# Editing a minibinder against an H-type lectin domain

The target was an H-type lectin domain-containing protein from Alphaproteobacteria: MITIESHRLGMQQGSIVLFSDYQDGGAMWTGDGPRELRKLVSFPDTFIAKPMVHVALSMWDIDQKHNGRMDISAEMVTPEGFVIVFRTWGDTRVARVRADWIAMGACAHEDDWDIH

The starting design was an 82-residue minibinder: DDSDFDLGFDPDLFVVRAARILRKLYPNFNGISVLEFTEKDGKTRNYEIRVYDKDDKVFLTVYIKIHKDDNGISISIEVKKN

The two are predicted to dock like this:
Amino acid sequence: MITIESHRLGMQQGSIVLFSDYQDGGAMWTGDGPRELRKLVSFPDTFIAKPMVHVALSMWDIDQKHNGRMDISAEMVTPEGFVIVFRTWGDTRVARVRADWIAMGACAHEDDWDIH
Amino acid sequence: DDSDFDLGFDPDLFVVRAARILRKLYPNFNGISVLEFTEKDGKTRNYEIRVYDKDDKVFLTVYIKIHKDDNGISISIEVKKN
Repeated sequence: MITIESHRLGMQQGSIVLFSDYQDGGAMWTGDGPRELRKLVSFPDTFIAKPMVHVALSMWDIDQKHNGRMDISAEMVTPEGFVIVFRTWGDTRVARVRADWIAMGACAHEDDWDIH
Repeated sequence: DDSDFDLGFDPDLFVVRAARILRKLYPNFNGISVLEFTEKDGKTRNYEIRVYDKDDKVFLTVYIKIHKDDNGISISIEVKKN
């Protein structure tokens, strides 16, 4: 459970095509077995403490004749960013995927202090 | 054996540290990804490092292959500029 002191919740979001291996002849499309891609995400605005991050696939383009094995997670979460980890395995052939992410956490907010 | 491919670094830390260096070297830098896979024979580990510009286009790709055989471990590196 994330706890946030009042008046300092920030939210940020993004959308990233992780790879286009069909177009580029890359291993997510042409290979088999375990394949793993790590993509660094840097937050446009730094949180003041470690945020909560959710990442999910929002588009996937896979070969219909093979199994659709895909795993995505957010790792190494810091106030500055996190790492998206996309994994596939077995006979799966992935042409491209897009991931959407949301980050929520404590942020600086100057409007909350009292000025006389 | 996955231990033969261990270069003594945490792959999550690699992308963070590489981004710090690349941001200083390339003013147009905006992102990095690393694709990792081991070939079916278990003897070659591949890393494909993709470096993105501010238009989200890859301008540099680094291919690292770590091959093990009965004679030991060899490493090859190929750099491709776009």

The site centered on a target strand running from Arg35 to Leu40, which paired with the binder's first strand through backbone hydrogen bonds. The binder's second helix lay against target Arg38, Met76 and Val83, while its first strand reached a nonpolar patch formed by target Ala27, Met28 and Leu37. Two acidic target residues, Asp21 and Asp32, made salt bridges to the binder.

All structures and effects here were computed, not measured in an experiment. Each variant was made by editing the best binder so far, called the template, and was compared with it.

## p.Ile32Ala + p.Phe37Tyr

What p.Ile32Ala + p.Phe37Tyr did to predicted binding was essentially nothing. In the binder's first strand, Ile32 had rested against target Leu40 and shared a backbone hydrogen bond with it, whereas alanine only grazed the area. Binder Tyr37 kept phenylalanine's contacts with target Ala27 and Arg35, and binder Val15 gained one with target Arg38. A small side chain at position 32 seemed tolerable, at least in this pairing.

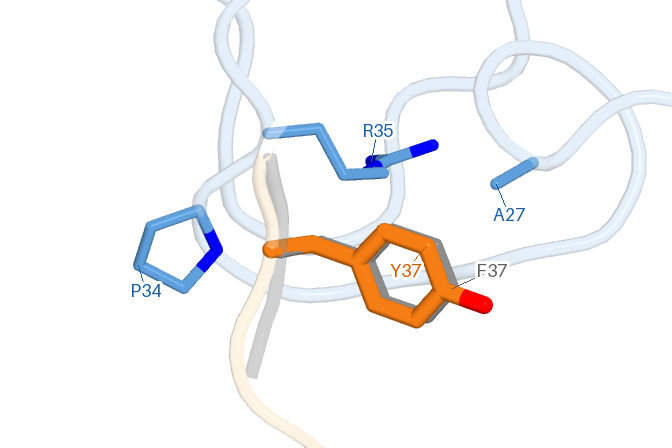
The p.Phe37Tyr edit, with the old side chain in gray, the new one in orange, and target Ala27, Pro34 and Arg35 in blue. Throughout, dashed lines are the polar contacts of just the one model drawn; some don't hold up in repeat predictions, and the text doesn't count them.

## p.Pro11Met

For p.Pro11Met, the computed effect on binding was neutral. Proline and methionine both leaned on target Arg38 from the binder's second helix, and the longer side chain found no additional partner.

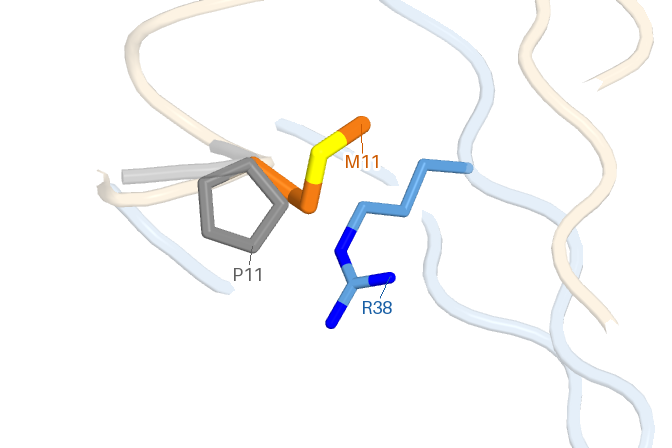
The p.Pro11Met edit beside target Arg38.

## p.Leu13Ile + p.Leu35Phe

The prediction flagged p.Leu13Ile + p.Leu35Phe for a possible large loss of affinity. Binder Ile13 kept little of leucine's contact with target Met76. In the binder's first strand, Phe35 still met target Met28 and Leu37 but exchanged Ala27 for Phe19. The salt bridge from binder Lys40 to target Asp32 also disappeared. The ring may have displaced the strand, though either edit could have been responsible.

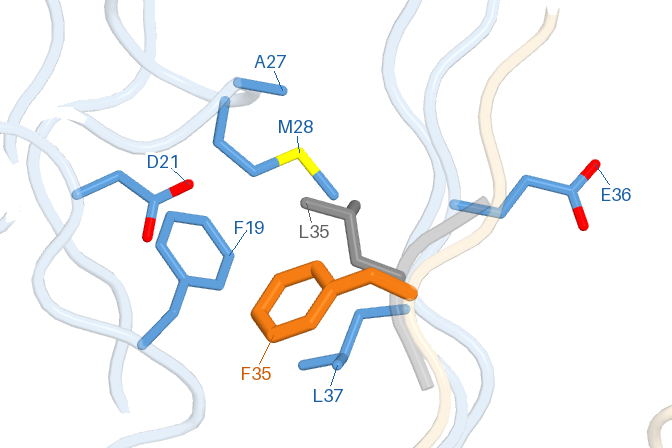
The p.Leu35Phe edit among target Phe19, Ala27, Met28 and Leu37.

## p.Pro11Gln + p.Lys40Arg

In the model, p.Pro11Gln + p.Lys40Arg looked like neither a better nor a worse binder than the template. Binder Gln11 added a hydrogen bond to target Arg38, and Arg40, in a binder loop, preserved the salt bridge to target Asp32. Surface hydrogen bonds compete with water, which may explain why the extra one brought no evident benefit.

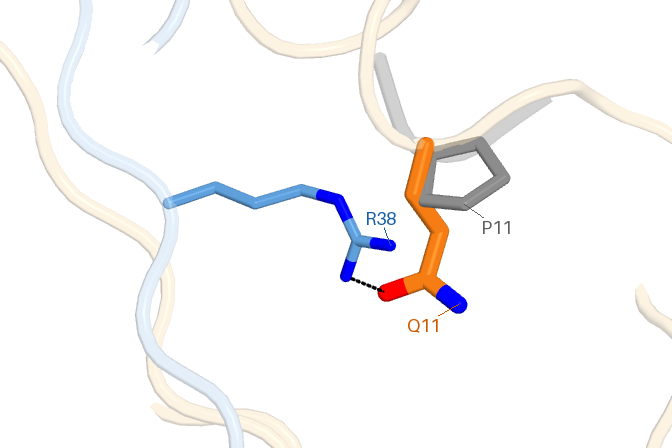
The p.Pro11Gln edit next to target Arg38.

## p.Glu36Ile

The p.Glu36Ile edit improved predicted binding and was carried forward into a new template. The binder's glutamate had formed a salt bridge with target Arg38, but it also sat near the target's own Glu36, a like charge. Isoleucine kept the backbone hydrogen bond to target Glu36 and settled against that residue, while binder Asp12 gained contacts with target Arg38 and Val83.

Relief from repulsion probably outweighed the lost salt bridge. Isoleucine's branched side chain also favors strand geometry, which may have helped.

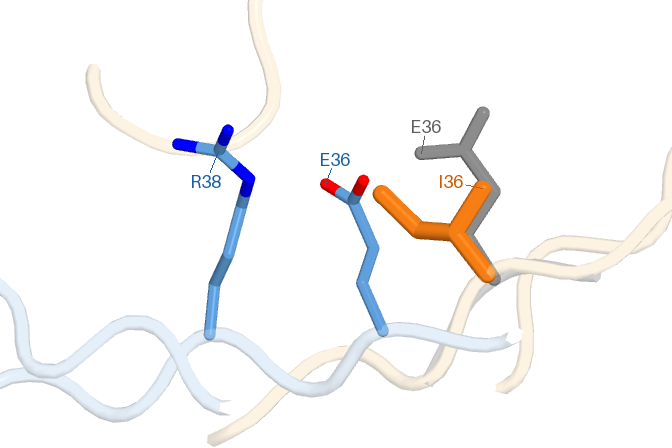
The p.Glu36Ile edit with target Glu36 and Arg38.

## p.Leu35Pro + p.Arg50His

The predicted effect of p.Leu35Pro + p.Arg50His was strongly unfavorable. Binder Leu35 had covered the nonpolar patch, and Arg50, on the binder's second strand, had paired with target Asp21. The variant could not be placed reliably, so its contacts were unknown. Proline tends to disrupt strands, and histidine is shorter than arginine and usually uncharged, making both plausible causes.

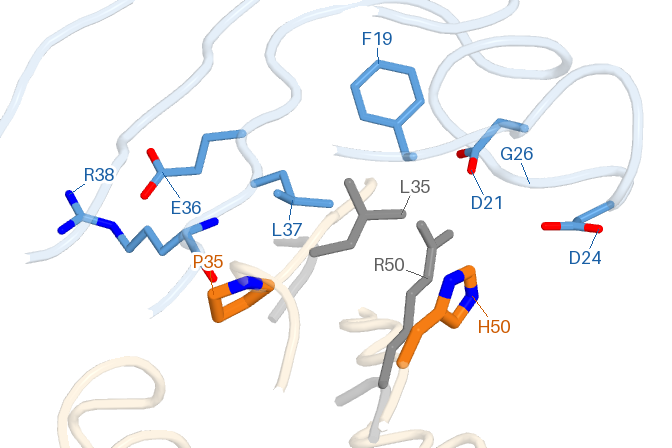
The p.Leu35Pro + p.Arg50His variant laid onto the earlier design's pose, near target Phe19, Asp21 and Leu37.

## p.Val16Trp

The p.Val16Trp edit registered as making little difference to predicted affinity. From the binder's second helix, valine had touched target Met76, and tryptophan extended that reach to target Leu40, Glu80 and Gly81. The contacts did not explain why the broader footprint brought no gain.

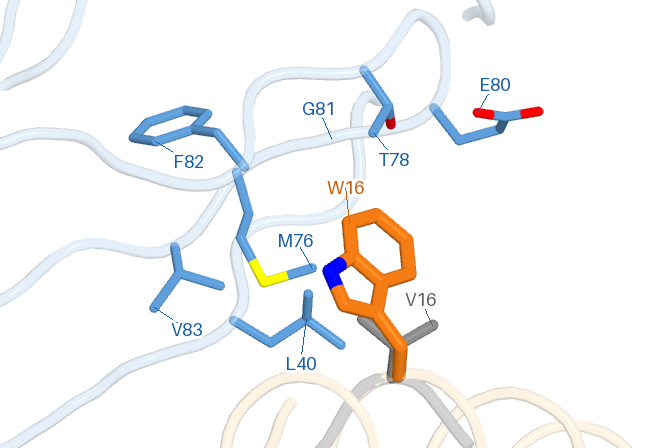
The p.Val16Trp edit among target Leu40, Met76, Glu80 and Gly81.

## p.Asp2Ala + p.Leu35His

As modelled, p.Asp2Ala + p.Leu35His looked like a much worse binder than the template. Position 2, in the binder's first helix, had no consistent target contact before or after. Binder His35 traded target Ala27 for Phe19, as phenylalanine had, while retaining Met28 and Leu37. A polar ring fitting poorly on the nonpolar patch seemed the likelier cause.

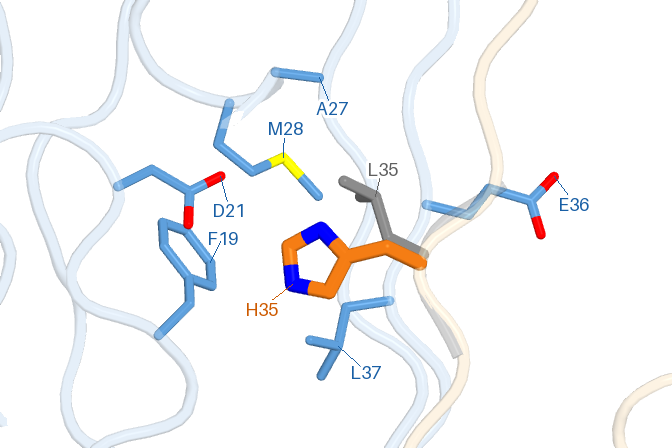
The p.Leu35His edit with target Phe19, Ala27, Met28 and Leu37.

## p.Asp12Lys + p.Ile32Tyr

Together, p.Asp12Lys + p.Ile32Tyr sharply reduced predicted binding. In the binder's second helix, Asp12 had formed a salt bridge with target Arg38, and lysine put a positive charge beside that arginine instead. Binder Tyr32 lost the backbone hydrogen bond to target Leu40 and only brushed it and Lys39. Alanine had lost that bond in a tolerated variant, so charge repulsion or tyrosine's bulk offered a better explanation.

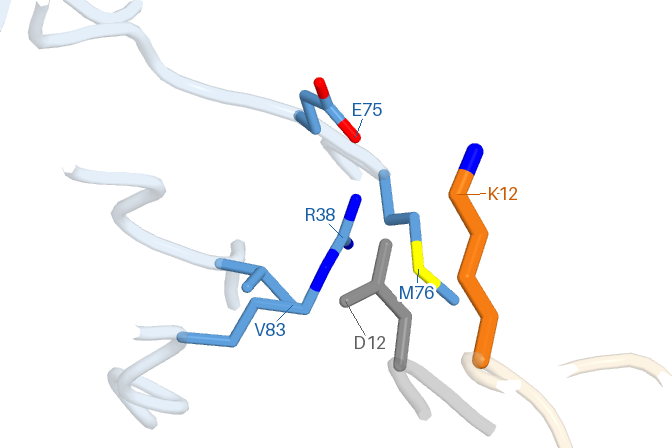
The p.Asp12Lys edit near target Arg38, Glu75, Met76 and Val83.

## p.Ile32Asp + p.Thr38Val

For p.Ile32Asp + p.Thr38Val, the computed effect was highly unfavorable. In the template, binder Ile32 lay against target Leu40, while binder Thr38 hardly reached target Pro34. No dependable bound arrangement emerged for the variant. Placing a charge beside a nonpolar leucine may have been costly, but the edits were not tested separately.

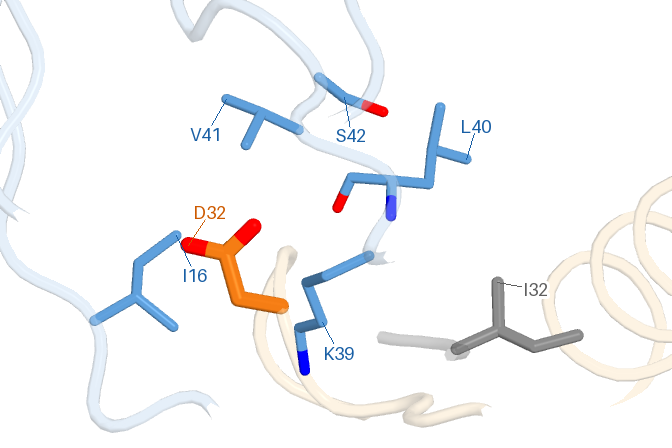
The p.Ile32Asp edit, with the variant laid onto the earlier design's pose, near target Lys39, Leu40 and Val41.

## p.Leu13Ala + p.Leu35Arg

The model flagged a possible steep drop in affinity for p.Leu13Ala + p.Leu35Arg. Binder Ala13 largely lost touch with target Met76. Binder Arg35 gained a salt bridge to target Asp21 and stayed against Leu37, but gave up Ala27 and Met28. The new charge pair apparently could not make up for reduced nonpolar contact in two places.

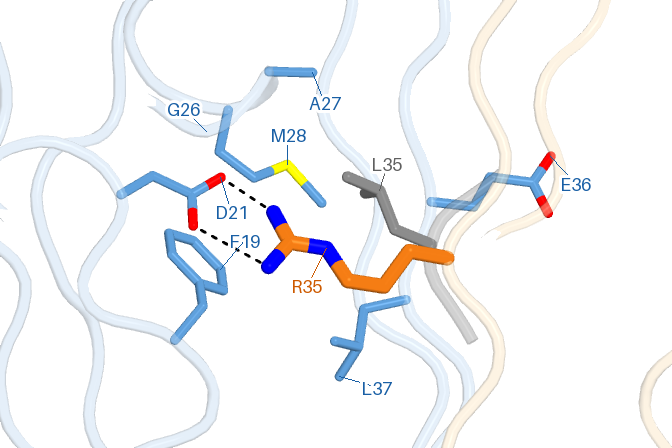
The p.Leu35Arg edit among target Asp21, Ala27, Met28 and Leu37.

## p.Ile32Trp + p.Lys40Asn

The p.Ile32Trp + p.Lys40Asn variant looked like a far weaker binder than the template in the prediction. Binder Trp32 still touched target Leu40 but lacked the backbone hydrogen bond, and binder Asn40 lost the salt bridge to target Asp32 without finding another partner. A bulky ring at one end of the strand and a missing charge beyond the other may both have contributed.

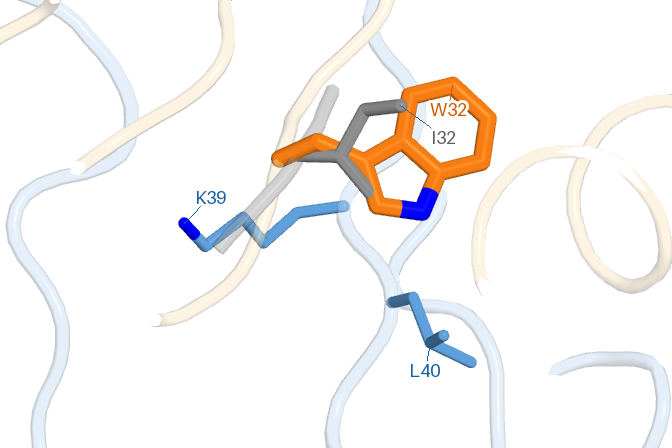
The p.Ile32Trp edit beside target Lys39 and Leu40.

## p.Lys40Gly

On its own, p.Lys40Gly reduced predicted binding. The binder loop lost its salt bridge to target Asp32, and glycine made no lasting contact. Farther away, binder Asp12 also lost packing against target Arg38 and Val83. The result suggested that the positive charge mattered, although glycine's flexibility could have added to the cost.

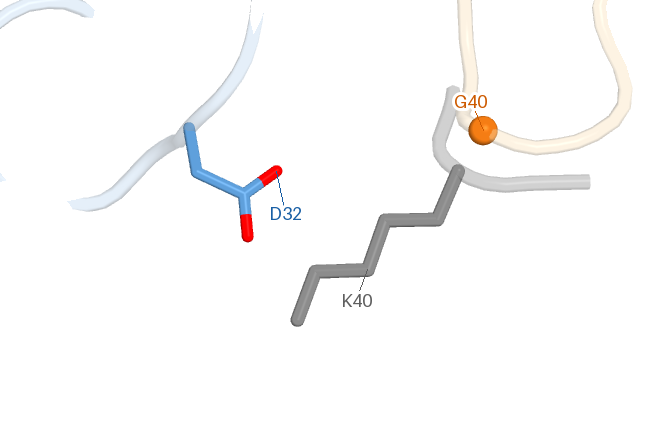
The p.Lys40Gly edit next to target Asp32.

## p.Phe37Glu + p.Lys40His

The expected effect of p.Phe37Glu + p.Lys40His on binding was unfavorable. Binder Glu37 stayed against target Arg35 but lost the ring's contact with target Ala27. Binder His40 made a hydrogen bond to target Asp32 in place of the salt bridge. Either could have been a weaker substitute for the original interaction.

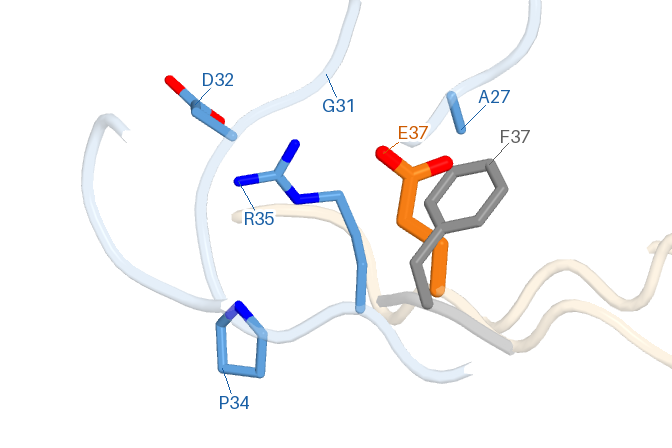
The p.Phe37Glu edit with target Ala27, Asp32, Pro34 and Arg35.

## p.Pro11Val + p.Arg23Leu

The prediction flagged p.Pro11Val + p.Arg23Leu for a possible affinity gain, and both edits joined the template. In the binder's second helix, Arg23 had only skimmed target Ser42, whereas leucine nestled against target Leu40. Binder Val11 gave up proline's contact with target Arg38.

Contacts shifted along the helix. Binder Arg20 now touched target Met76 and hydrogen-bonded to its backbone, binder Val16 reached target Arg38, and binder Asp12 lost its salt bridge to that arginine. The leucine pairing and a reseated helix plausibly explained the gain, but neither edit could be credited alone.

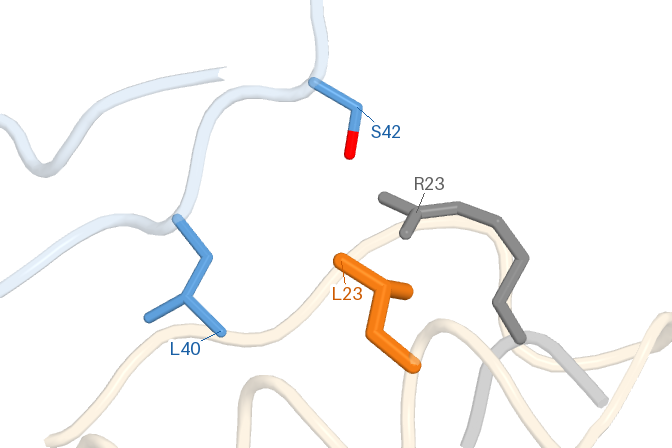
The p.Arg23Leu edit near target Leu40 and Ser42, with the old binder laid onto the new pose.

## p.Arg50Met + p.Tyr52Leu

In the model, p.Arg50Met + p.Tyr52Leu looked like a worse binder than the template. On the binder's second strand, Met50 lost the salt bridge to target Asp21 and only grazed Leu37. Binder position 52 made just marginal contacts with either side chain, so the missing charge pair seemed the more likely cause.

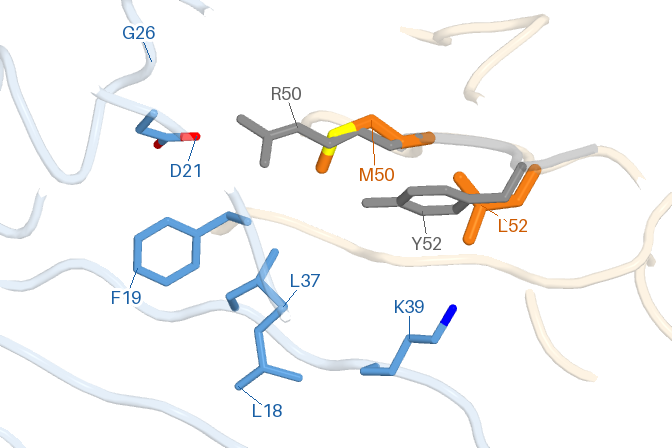
The p.Arg50Met + p.Tyr52Leu edits with target Leu18, Asp21, Leu37 and Lys39.

## p.Val15Met + p.Gly31Thr

The p.Val15Met + p.Gly31Thr variant improved predicted binding and became the template. Binder position 15 had no stable target contact before or after. In the binder's first strand, Gly31 had scarcely met target Lys39, while threonine made a hydrogen bond to the backbone of target Leu40. Binder Tyr52 also closed against target Lys39. Threonine may have secured the end of the strand pairing, though an indirect contribution from methionine remained possible.

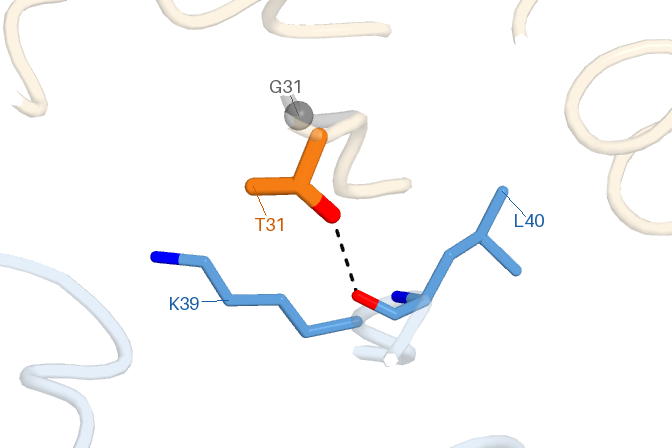
The p.Gly31Thr edit beside target Lys39 and Leu40.

## p.Leu35Asn

The computed effect of p.Leu35Asn on binding was strongly unfavorable. Binder Leu35 had sat against target Met28 and Leu37, but asparagine made only glancing contacts with them and their neighbors. Because the two side chains are similar in size, this single edit pointed to a need for nonpolar character.

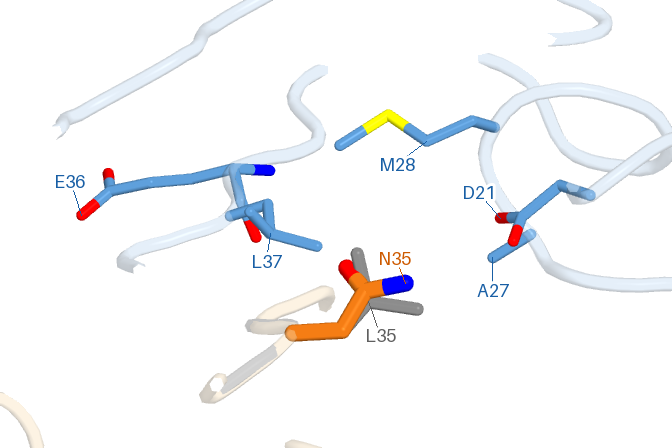
The p.Leu35Asn edit among target Asp21, Ala27, Met28 and Leu37.

## The final design

The best design combined p.Pro11Val + p.Val15Met + p.Arg23Leu + p.Gly31Thr + p.Glu36Ile. Its predicted binding was far better than the starting design's, and its interface was modelled with confidence.

Its sequence was: DDSDFDLGFDVDLFMVRAARILLKLYPNFNTISVLIFTEKDGKTRNYEIRVYDKDDKVFLTVYIKIHKDDNGISISIEVKKN

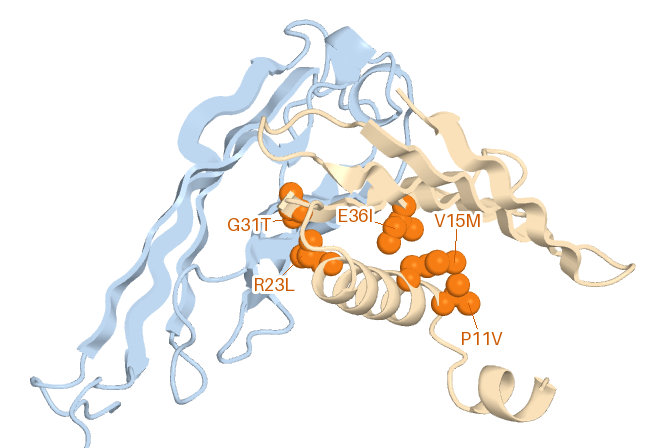
The whole final complex, with the target in pale blue, the binder in pale orange, and side chains that differ from the start as orange spheres.

## What this target wants from a binder

The predictions favored a binder strand whose positions 32, 34 and 36 paired with the backbone of target Leu40, Arg38 and Glu36. The clearest side-chain preference was for leucine at binder position 35, against target Met28 and Leu37. Elsewhere on that strand, isoleucine beat glutamate at 36, an aromatic ring suited 37, and a hydrogen-bonding threonine at 31 was part of an improved variant.

Around the strand, the favored binder kept positive charges at 40 and 50, facing target Asp32 and Asp21. Its helix placed Leu13, Val16 and Arg20 against target Met76, and its Leu23 against target Leu40.

The predictions argued against ring-shaped, polar or charged replacements for binder Leu35, an acid beside target Glu36, and removing the charge at binder position 40. On the less certain evidence of paired edits, they also disfavored bulky or acidic residues at binder position 32, lysine at 12, and the loss of binder Leu13 or Arg50.